Mutating a minibinder against an LTXXQ motif family protein

The target was an LTXXQ motif family protein from Flavobacteriaceae: MKLQYLNFLLLGFLFLAPVDINAQDPYLQTENKTAEEIAIALTRDYQAELGMTVEQGSKFRQKVEEFQIRRQKIDKMDLPMPEKMVLMKKLSRQETAEIANILTNPQLRAYKRLKRSMQPEQVTIN

The starting design was a minibinder of 79 residues: MKFESEEDRLLYLDVKAAYEEVVATGGEGQQELFVRSYFVMSNVEEMVEDGDYEGLHELLLELRALVEEAAEMIAREAQ

This is the structural model for those sequences.
Amino acid sequence: MKLQYLNFLLLGFLFLAPVDINAQDPYLQTENKTAEEIAIALTRDYQAELGMTVEQGSKFRQKVEEFQIRRQKIDKMDLPMPEKMVLMKKLSRQETAEIANILTNPQLRAYKRLKRSMQPEQVTIN
Amino acid sequence: MKFESEEDRLLYLDVKAAYEEVVATGGEGQQELFVRSYFVMSNVEEMVEDGDYEGLHELLLELRALVEEAAEMIAREAQ
Repeated sequence: MKLQYLNFLLLGFLFLAPVDINAQDPYLQTENKTAEEIAIALTRDYQAELGMTVEQGSKFRQKVEEFQIRRQKIDKMDLPMPEKMVLMKKLSRQETAEIANILTNPQLRAYKRLKRSMQPEQVTIN
Repeated sequence: MKFESEEDRLLYLDVKAAYEEVVATGGEGQQELFVRSYFVMSNVEEMVEDGDYEGLHELLLELRALVEEAAEMIAREAQ
């Protein structure tokens, strides 16, 4: 665990030193932001791709805020990292299922693509 | 699961089998690689379920690289 954990942290430090861009996850960018602040920023980011109406945007922001609160609770659990990641993926799927009630099918497809790109930190090894 | 490419379907099956073997034989030293591989594999599966194949092959290659790295570490620790 420590060697693998250290390697993972060292990759993060390397990103910080030369490519801080990979440390920017809009869902987890800072721990000091409230769920509301994160939801507002996320909604702005998604709006650029989705073209939501005012009503859709309001419902979207509210739903994202609900899930950010849950995401922050999982992050604080005293659980091994693999178990936290399973819970995070399950929560993300639940969020998408509820967002589907707000968006049209074309918007939902764009949302899913953008969401995967916003949480891509560990998909860039090659 | 409906893949657009037979090549990608076979690659996924091979990598998933390799992942399962690595998880079964590895230990705490490879936990971060297992978590990362699980995350990437979950994204691959979601993309295929959605019929979204853009970039899928590259993501499968990334998953293979992660699993191969874990297998190599396990082999080094066995020496």

All structures and effects described here were computed rather than measured, with each outcome resting on how a predicted interface scored.

The first variant carried Gln31Glu, which put a negative charge in the binder's second helix with little change in shape. The starting design had no reliable placement on the target, so Gln31 had no identifiable partners. Predicted binding was essentially unchanged. The variant could not be placed either, and the starting design remained the running best.

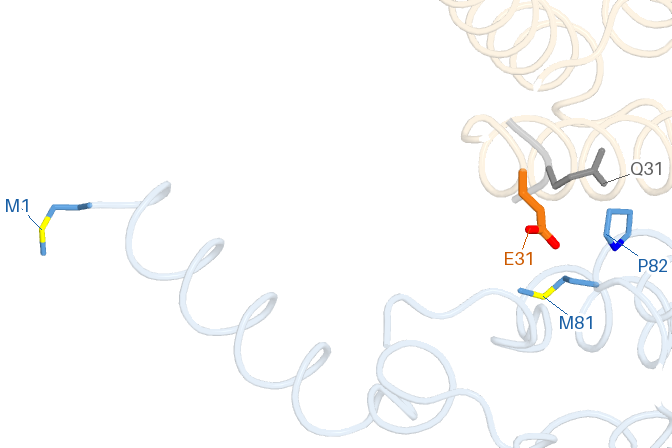
The binder's Gln31Glu mutation, with the old side chain in gray, the new one in orange, and target residues Met1, Met81 and Pro82 in blue. Each close-up shows one of several predicted models, with close polar atoms joined by dashes; the description keeps to bonds found in a majority of the models.

Asp50Arg reversed a charge at the far end of the same helix, where the aspartate's contacts were likewise unknown. This variant was inferior by the score. Its position stayed uncertain, so the result only hinted that an acid suits this site better than a long, positive side chain.

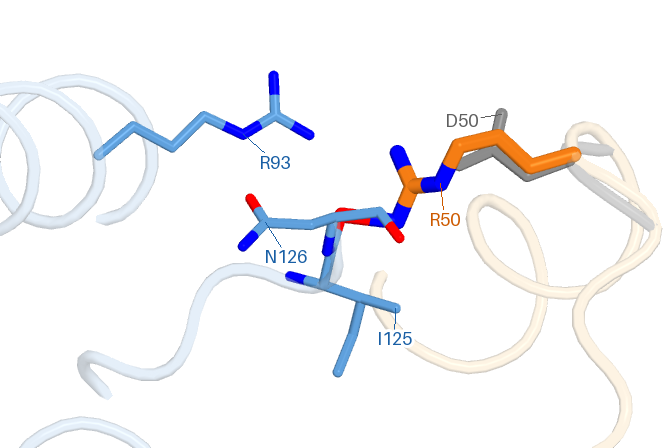
Asp50Arg, with the old binder laid onto the new pose and target residues Arg93, Ile125 and Asn126 drawn.

Another charge reversal, Glu54Arg, fell in the loop after the second helix, at a residue with no established partner. It made no appreciable difference to predicted binding, and no dependable complex emerged.

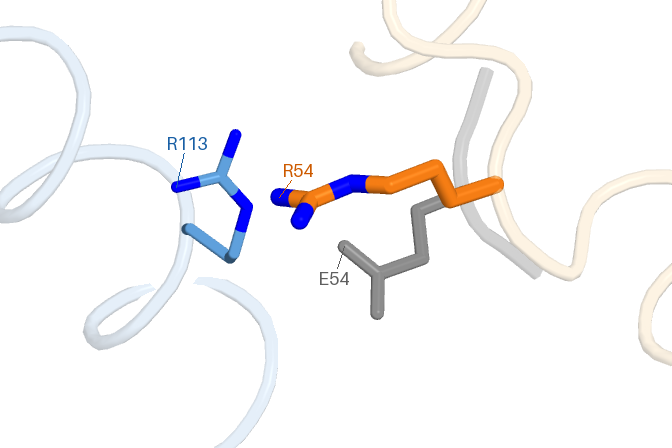
Glu54Arg, shown with the target's Arg113.

Glu46Pro replaced a second-helix glutamate whose contacts were also unresolved. Predicted binding was reduced. There was still no trustworthy interface to inspect, but proline lacks the backbone hydrogen that holds helical turns together, so it may have distorted the helix.

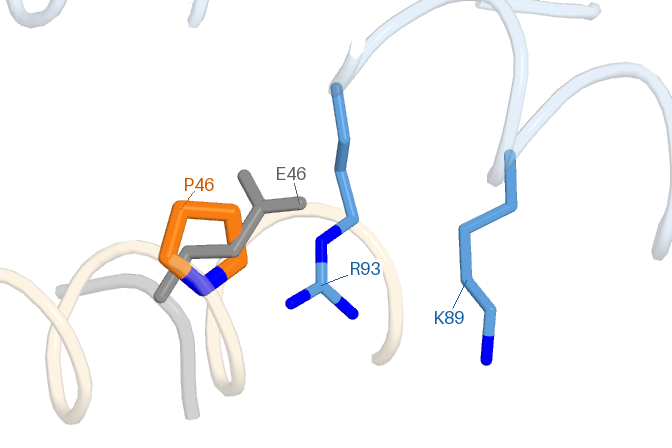
Glu46Pro, shown with target residues Lys89 and Arg93.

Tyr38Arg exchanged an aromatic ring in the middle of that helix, again without known partners, for a flexible, positively charged chain. The variant scored as inferior to the starting design. Its docking remained doubtful, and either the lost ring or the added charge could have been responsible.

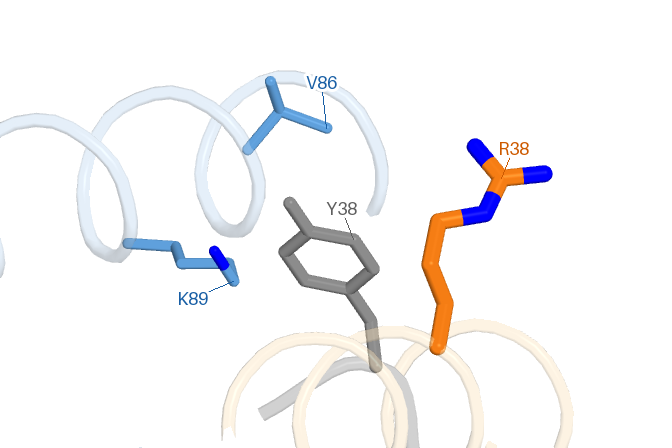
Tyr38Arg, with Val86 and Lys89 of the target.

Leu33Ala trimmed a hydrophobic side chain early in the second helix, where no contacts could be assigned. Predicted binding stayed about level, and the binder still had no settled place on the target.

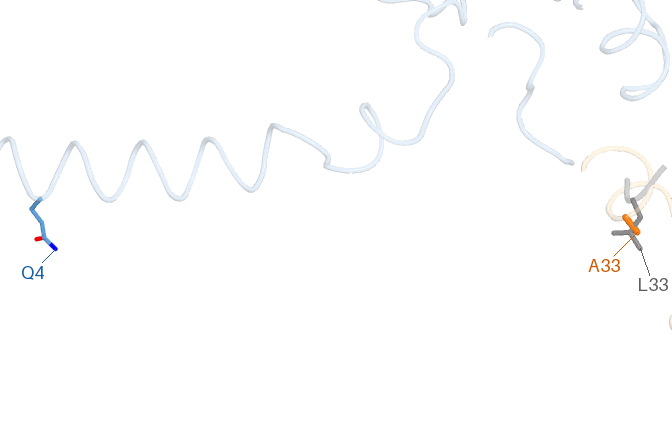
Leu33Ala, shown with the target's Gln4.

In the third helix, Glu62Asp shortened an acidic side chain whose relation to the target was unclear. By the score, the variant was on a par with the running best. The mutation preserved the charge and left the placement unresolved.

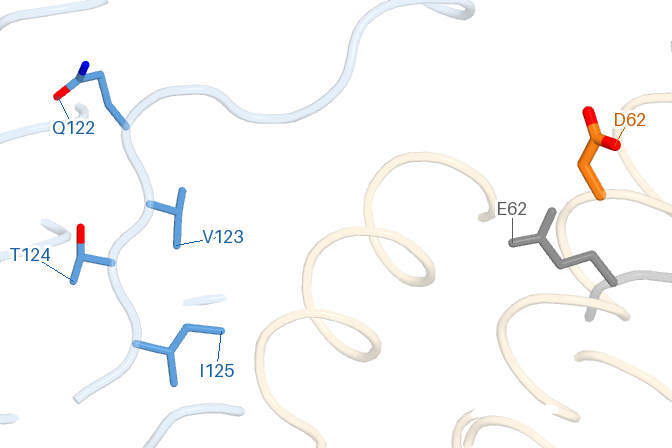
Glu62Asp, with target residues Gln122, Val123, Thr124 and Ile125.

Glu49Thr put a short, neutral, branched residue late in the second helix, replacing a glutamate with no defined contacts. This reduced predicted binding. Without a credible complex the cause was uncertain, though the lost charge and threonine's poorer fit in helices were both plausible.

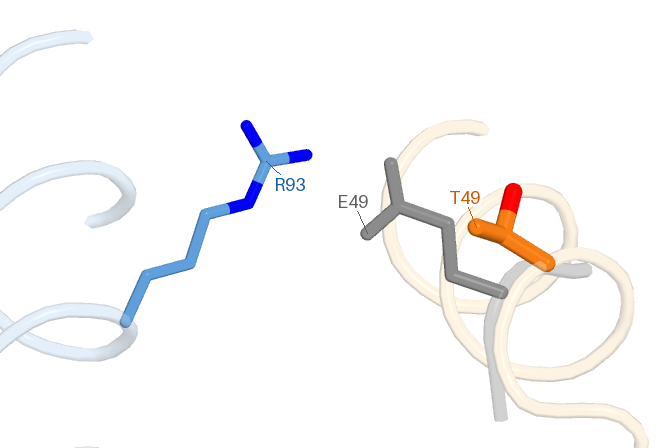
Glu49Thr, shown with Arg93 of the target.

Tyr38Phe, also made in the starting design, removed the hydroxyl from a tyrosine whose partners were unknown. Predicted binding improved, and the variant became the running best. The binder now took up a well-defined position, with Phe38 resting against the target's Met85. Since arginine had done worse than tyrosine here and phenylalanine better, the site probably favors a nonpolar side chain, a natural match for methionine.

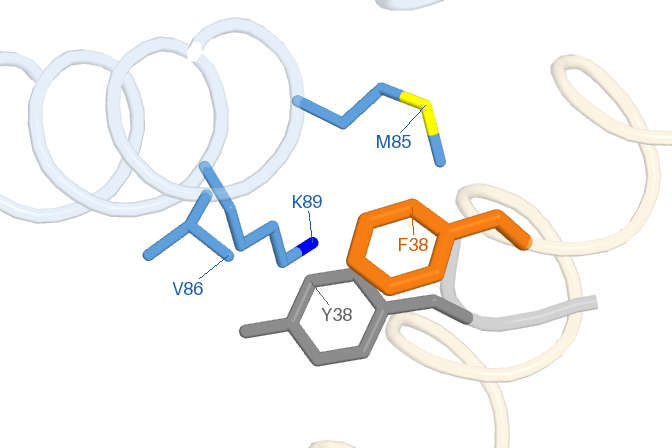
Tyr38Phe, with target residues Met85, Val86 and Lys89.

With Phe38 carried forward, the next variant added Phe39Leu + Glu54Ala. Phe39, in the second helix, had nestled among the target's Met85, Met88, Glu121 and Gln122, while the binder's loop residue Glu54 had formed a salt bridge with the target's Arg113. The pair was inferior by the score, and the binder lost its defined position. Removing the ring, breaking the salt bridge or both could explain this, as the variant did not separate them.

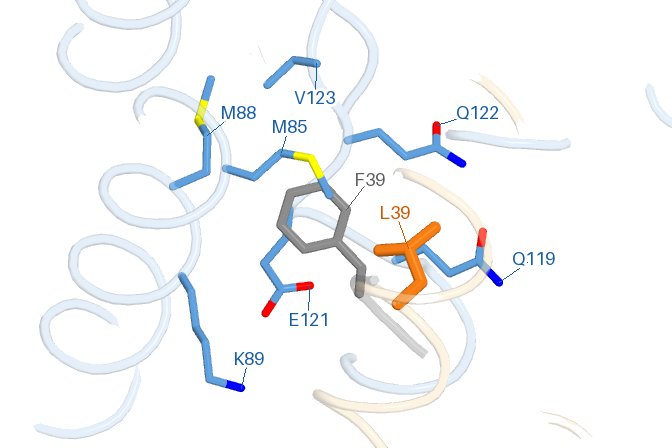
Phe39Leu, with target residues including Met85, Met88, Glu121 and Gln122.

Leu59Ala shortened a third-helix leucine that made no consistent contact with the target. Predicted binding was about the same, and the mutation was not kept. The binder shifted on the target, but Ala59 also stayed out of steady contact.

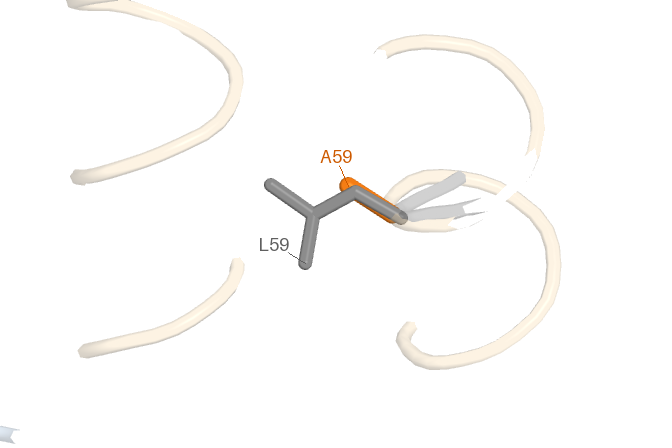
Leu59Ala, with the old binder laid onto the new pose and no target residue near enough to draw.

Val35Leu enlarged a second-helix side chain that sat against the target's Met81, Met85, Val123 and Ile125. Predicted binding was sharply reduced, and the complex could no longer be modelled with confidence. Both residues are hydrophobic, so shape was the likely problem. Leucine is longer and branches farther from the backbone, and it may have overfilled a space that suited valine.

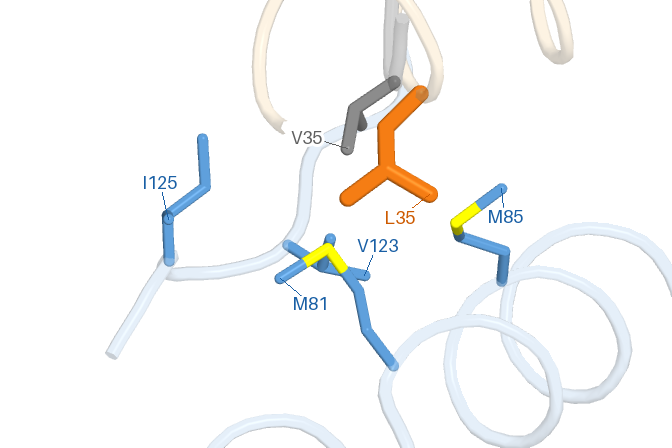
Val35Leu, with the variant laid onto the earlier design's pose and target residues Met81, Met85, Val123 and Ile125 drawn.

Phe34Ile + Arg36Lys changed the residues on either side of the binder's Val35, neither of which touched the target consistently. The variant was superior by the score and became the running best, carrying both mutations alongside Phe38. The new side chains made no lasting target contacts either, but the interface changed elsewhere. Phe38 gained packing against the target's Lys89, and that lysine formed a salt bridge with the binder's Glu45 while losing its packing and salt bridge with the binder's Glu46. The pair may have subtly adjusted how the helix sat, though neither mutation could be credited alone.

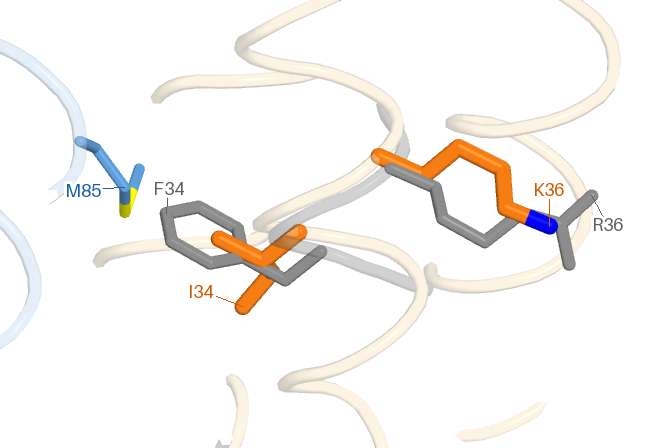
Phe34Ile + Arg36Lys, shown with the target's Met85.

Asn43Leu replaced a small polar residue in the second helix that lay against the target's Arg116. The mutation reduced predicted binding. Leu43 still met that arginine, which also gained a salt bridge with the binder's Glu62, so the contacts did not explain the loss. A polar amide may simply be a better neighbor for the charged group.

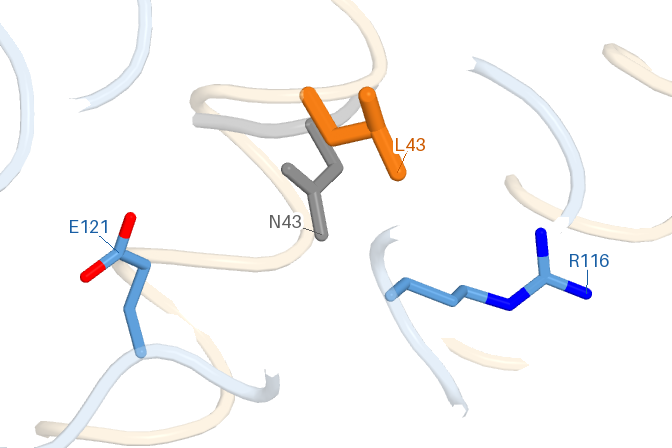
Asn43Leu, with target residues Arg116 and Glu121.

Phe39Tyr added a hydroxyl to a ring that, in the running best, contacted the target's Met85, Met88, Glu121, Gln122 and Val123. By the score, this variant was far inferior. Tyr39 held no steady contact, the binder moved, and Phe38 parted from the target's Val86. A new salt bridge from the binder's Asp52 to the target's Arg116 did not make up the difference. The site probably lacked room or a suitable hydrogen-bond partner for the hydroxyl.

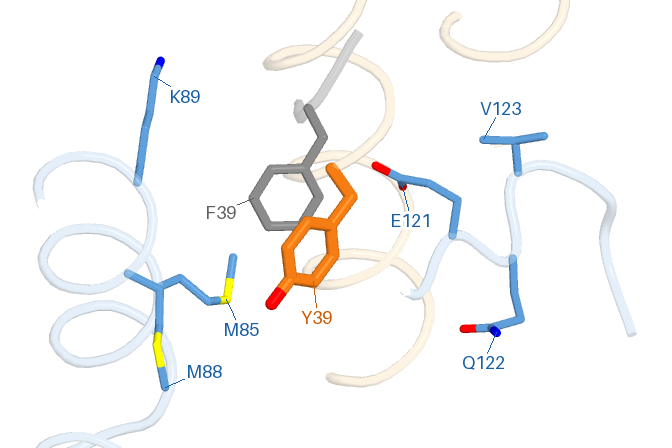
Phe39Tyr, with the target's Met85, Met88, Lys89, Glu121, Gln122 and Val123.

Phe39Gly removed the side chain altogether from that same cluster of target residues. Predicted binding was greatly reduced. Gly39 only grazed the target's Glu121. The binder's Ile34 now reached the target's Met81 and Met85, and Phe38 traded the target's Val86 for Glu121, but these neighbors apparently could not replace the missing ring. Glycine may also have loosened the helix. Together with the tyrosine result, this suggested a site that needs filling by a closely fitting, nonpolar side chain.

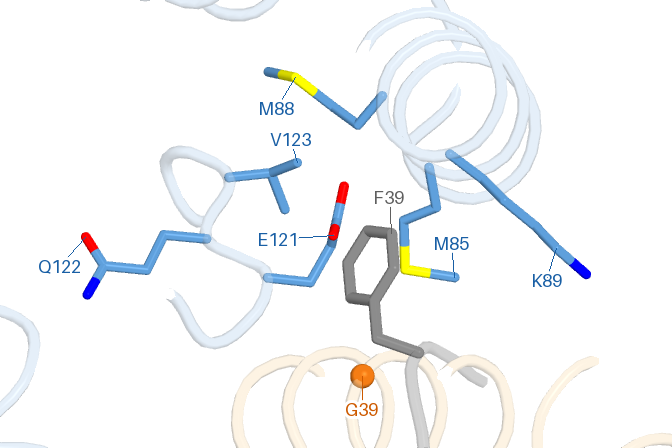
Phe39Gly, shown with target residues Met85, Met88, Lys89, Glu121, Gln122 and Val123.

Leu59Ala then recurred, this time in the design containing Ile34 and Lys36, where Leu59 brushed the target's Arg116. Predicted binding improved, and the mutation was kept. Ala59 had no regular target contact, but the binder's Ser42 gained hydrogen bonding to the target's Arg93, including through the backbone. The smaller side chain may have let the binder settle differently. The same mutation had been neutral earlier, so its predicted effect depended on the surrounding sequence.

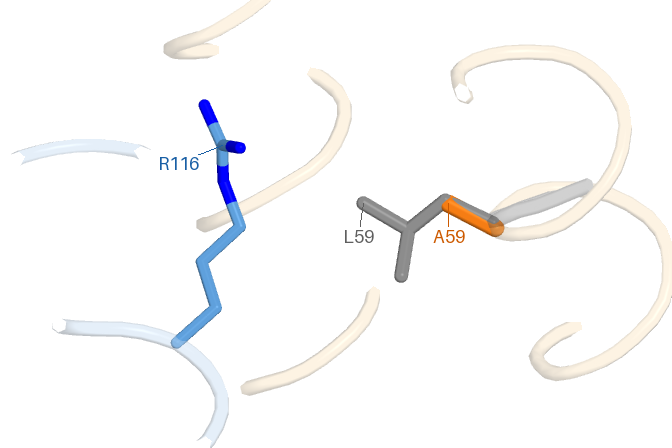
Leu59Ala, shown with Arg116 of the target.

The best design overall combined Phe34Ile + Arg36Lys + Tyr38Phe + Leu59Ala. It was far superior to the start by the score, and its interface was predicted with confidence.

Its sequence was: MKFESEEDRLLYLDVKAAYEEVVATGGEGQQELIVKSFFVMSNVEEMVEDGDYEGLHEALLELRALVEEAAEMIAREAQ

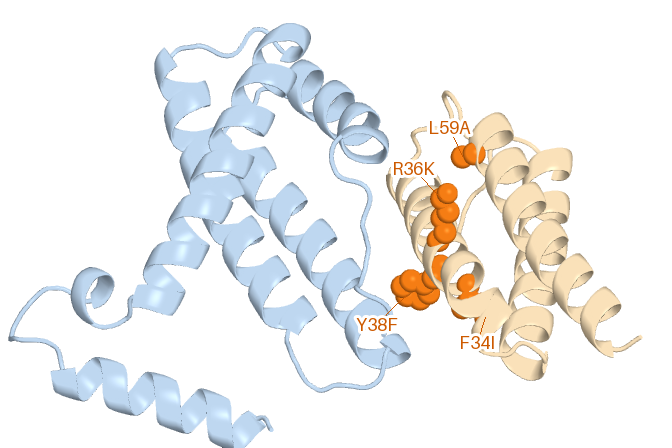
The whole final complex, with the target in pale blue, the binder in pale orange, and side chains that differ from the start as orange spheres.

Against this target, the predictions favored a binder helix with a closely fitted hydrophobic center. Val35 supplied a compact side chain against the target's Met81, Met85 and Val123. Phe38 laid a nonpolar ring on the target's Met85, Val86 and Lys89, and Phe39 set another among the target's Met85, Met88, Glu121 and Gln122.

Around that center, the predictions favored polar residues and acids matched to the target's positive charges. The binder's Gln31 and Glu32 lay against the target's Ile125, Ser42 hydrogen-bonded to the target's Arg93, and Asn43 shared the target's Arg116 with the binder's nonpolar Met47. The binder's Glu45, Glu49, Asp50, Asp52 and Glu54 formed salt bridges across the target's Lys89, Arg93, Lys112 and Arg113, although not every one was shown to matter. Away from direct contact, Ile34 and Lys36 helped as a pair, and Ala59 helped once they were present.

The predictions argued most strongly against leucine at binder position 35 and tyrosine or glycine at 39. They also disfavored leucine at 43 and, in the uncertainly placed starting design, arginine at 38, proline at 46, threonine at 49 and arginine at 50. Above all, they favored valine at 35 and phenylalanine at 38 and 39, on an unbroken helix with acidic residues toward its far end.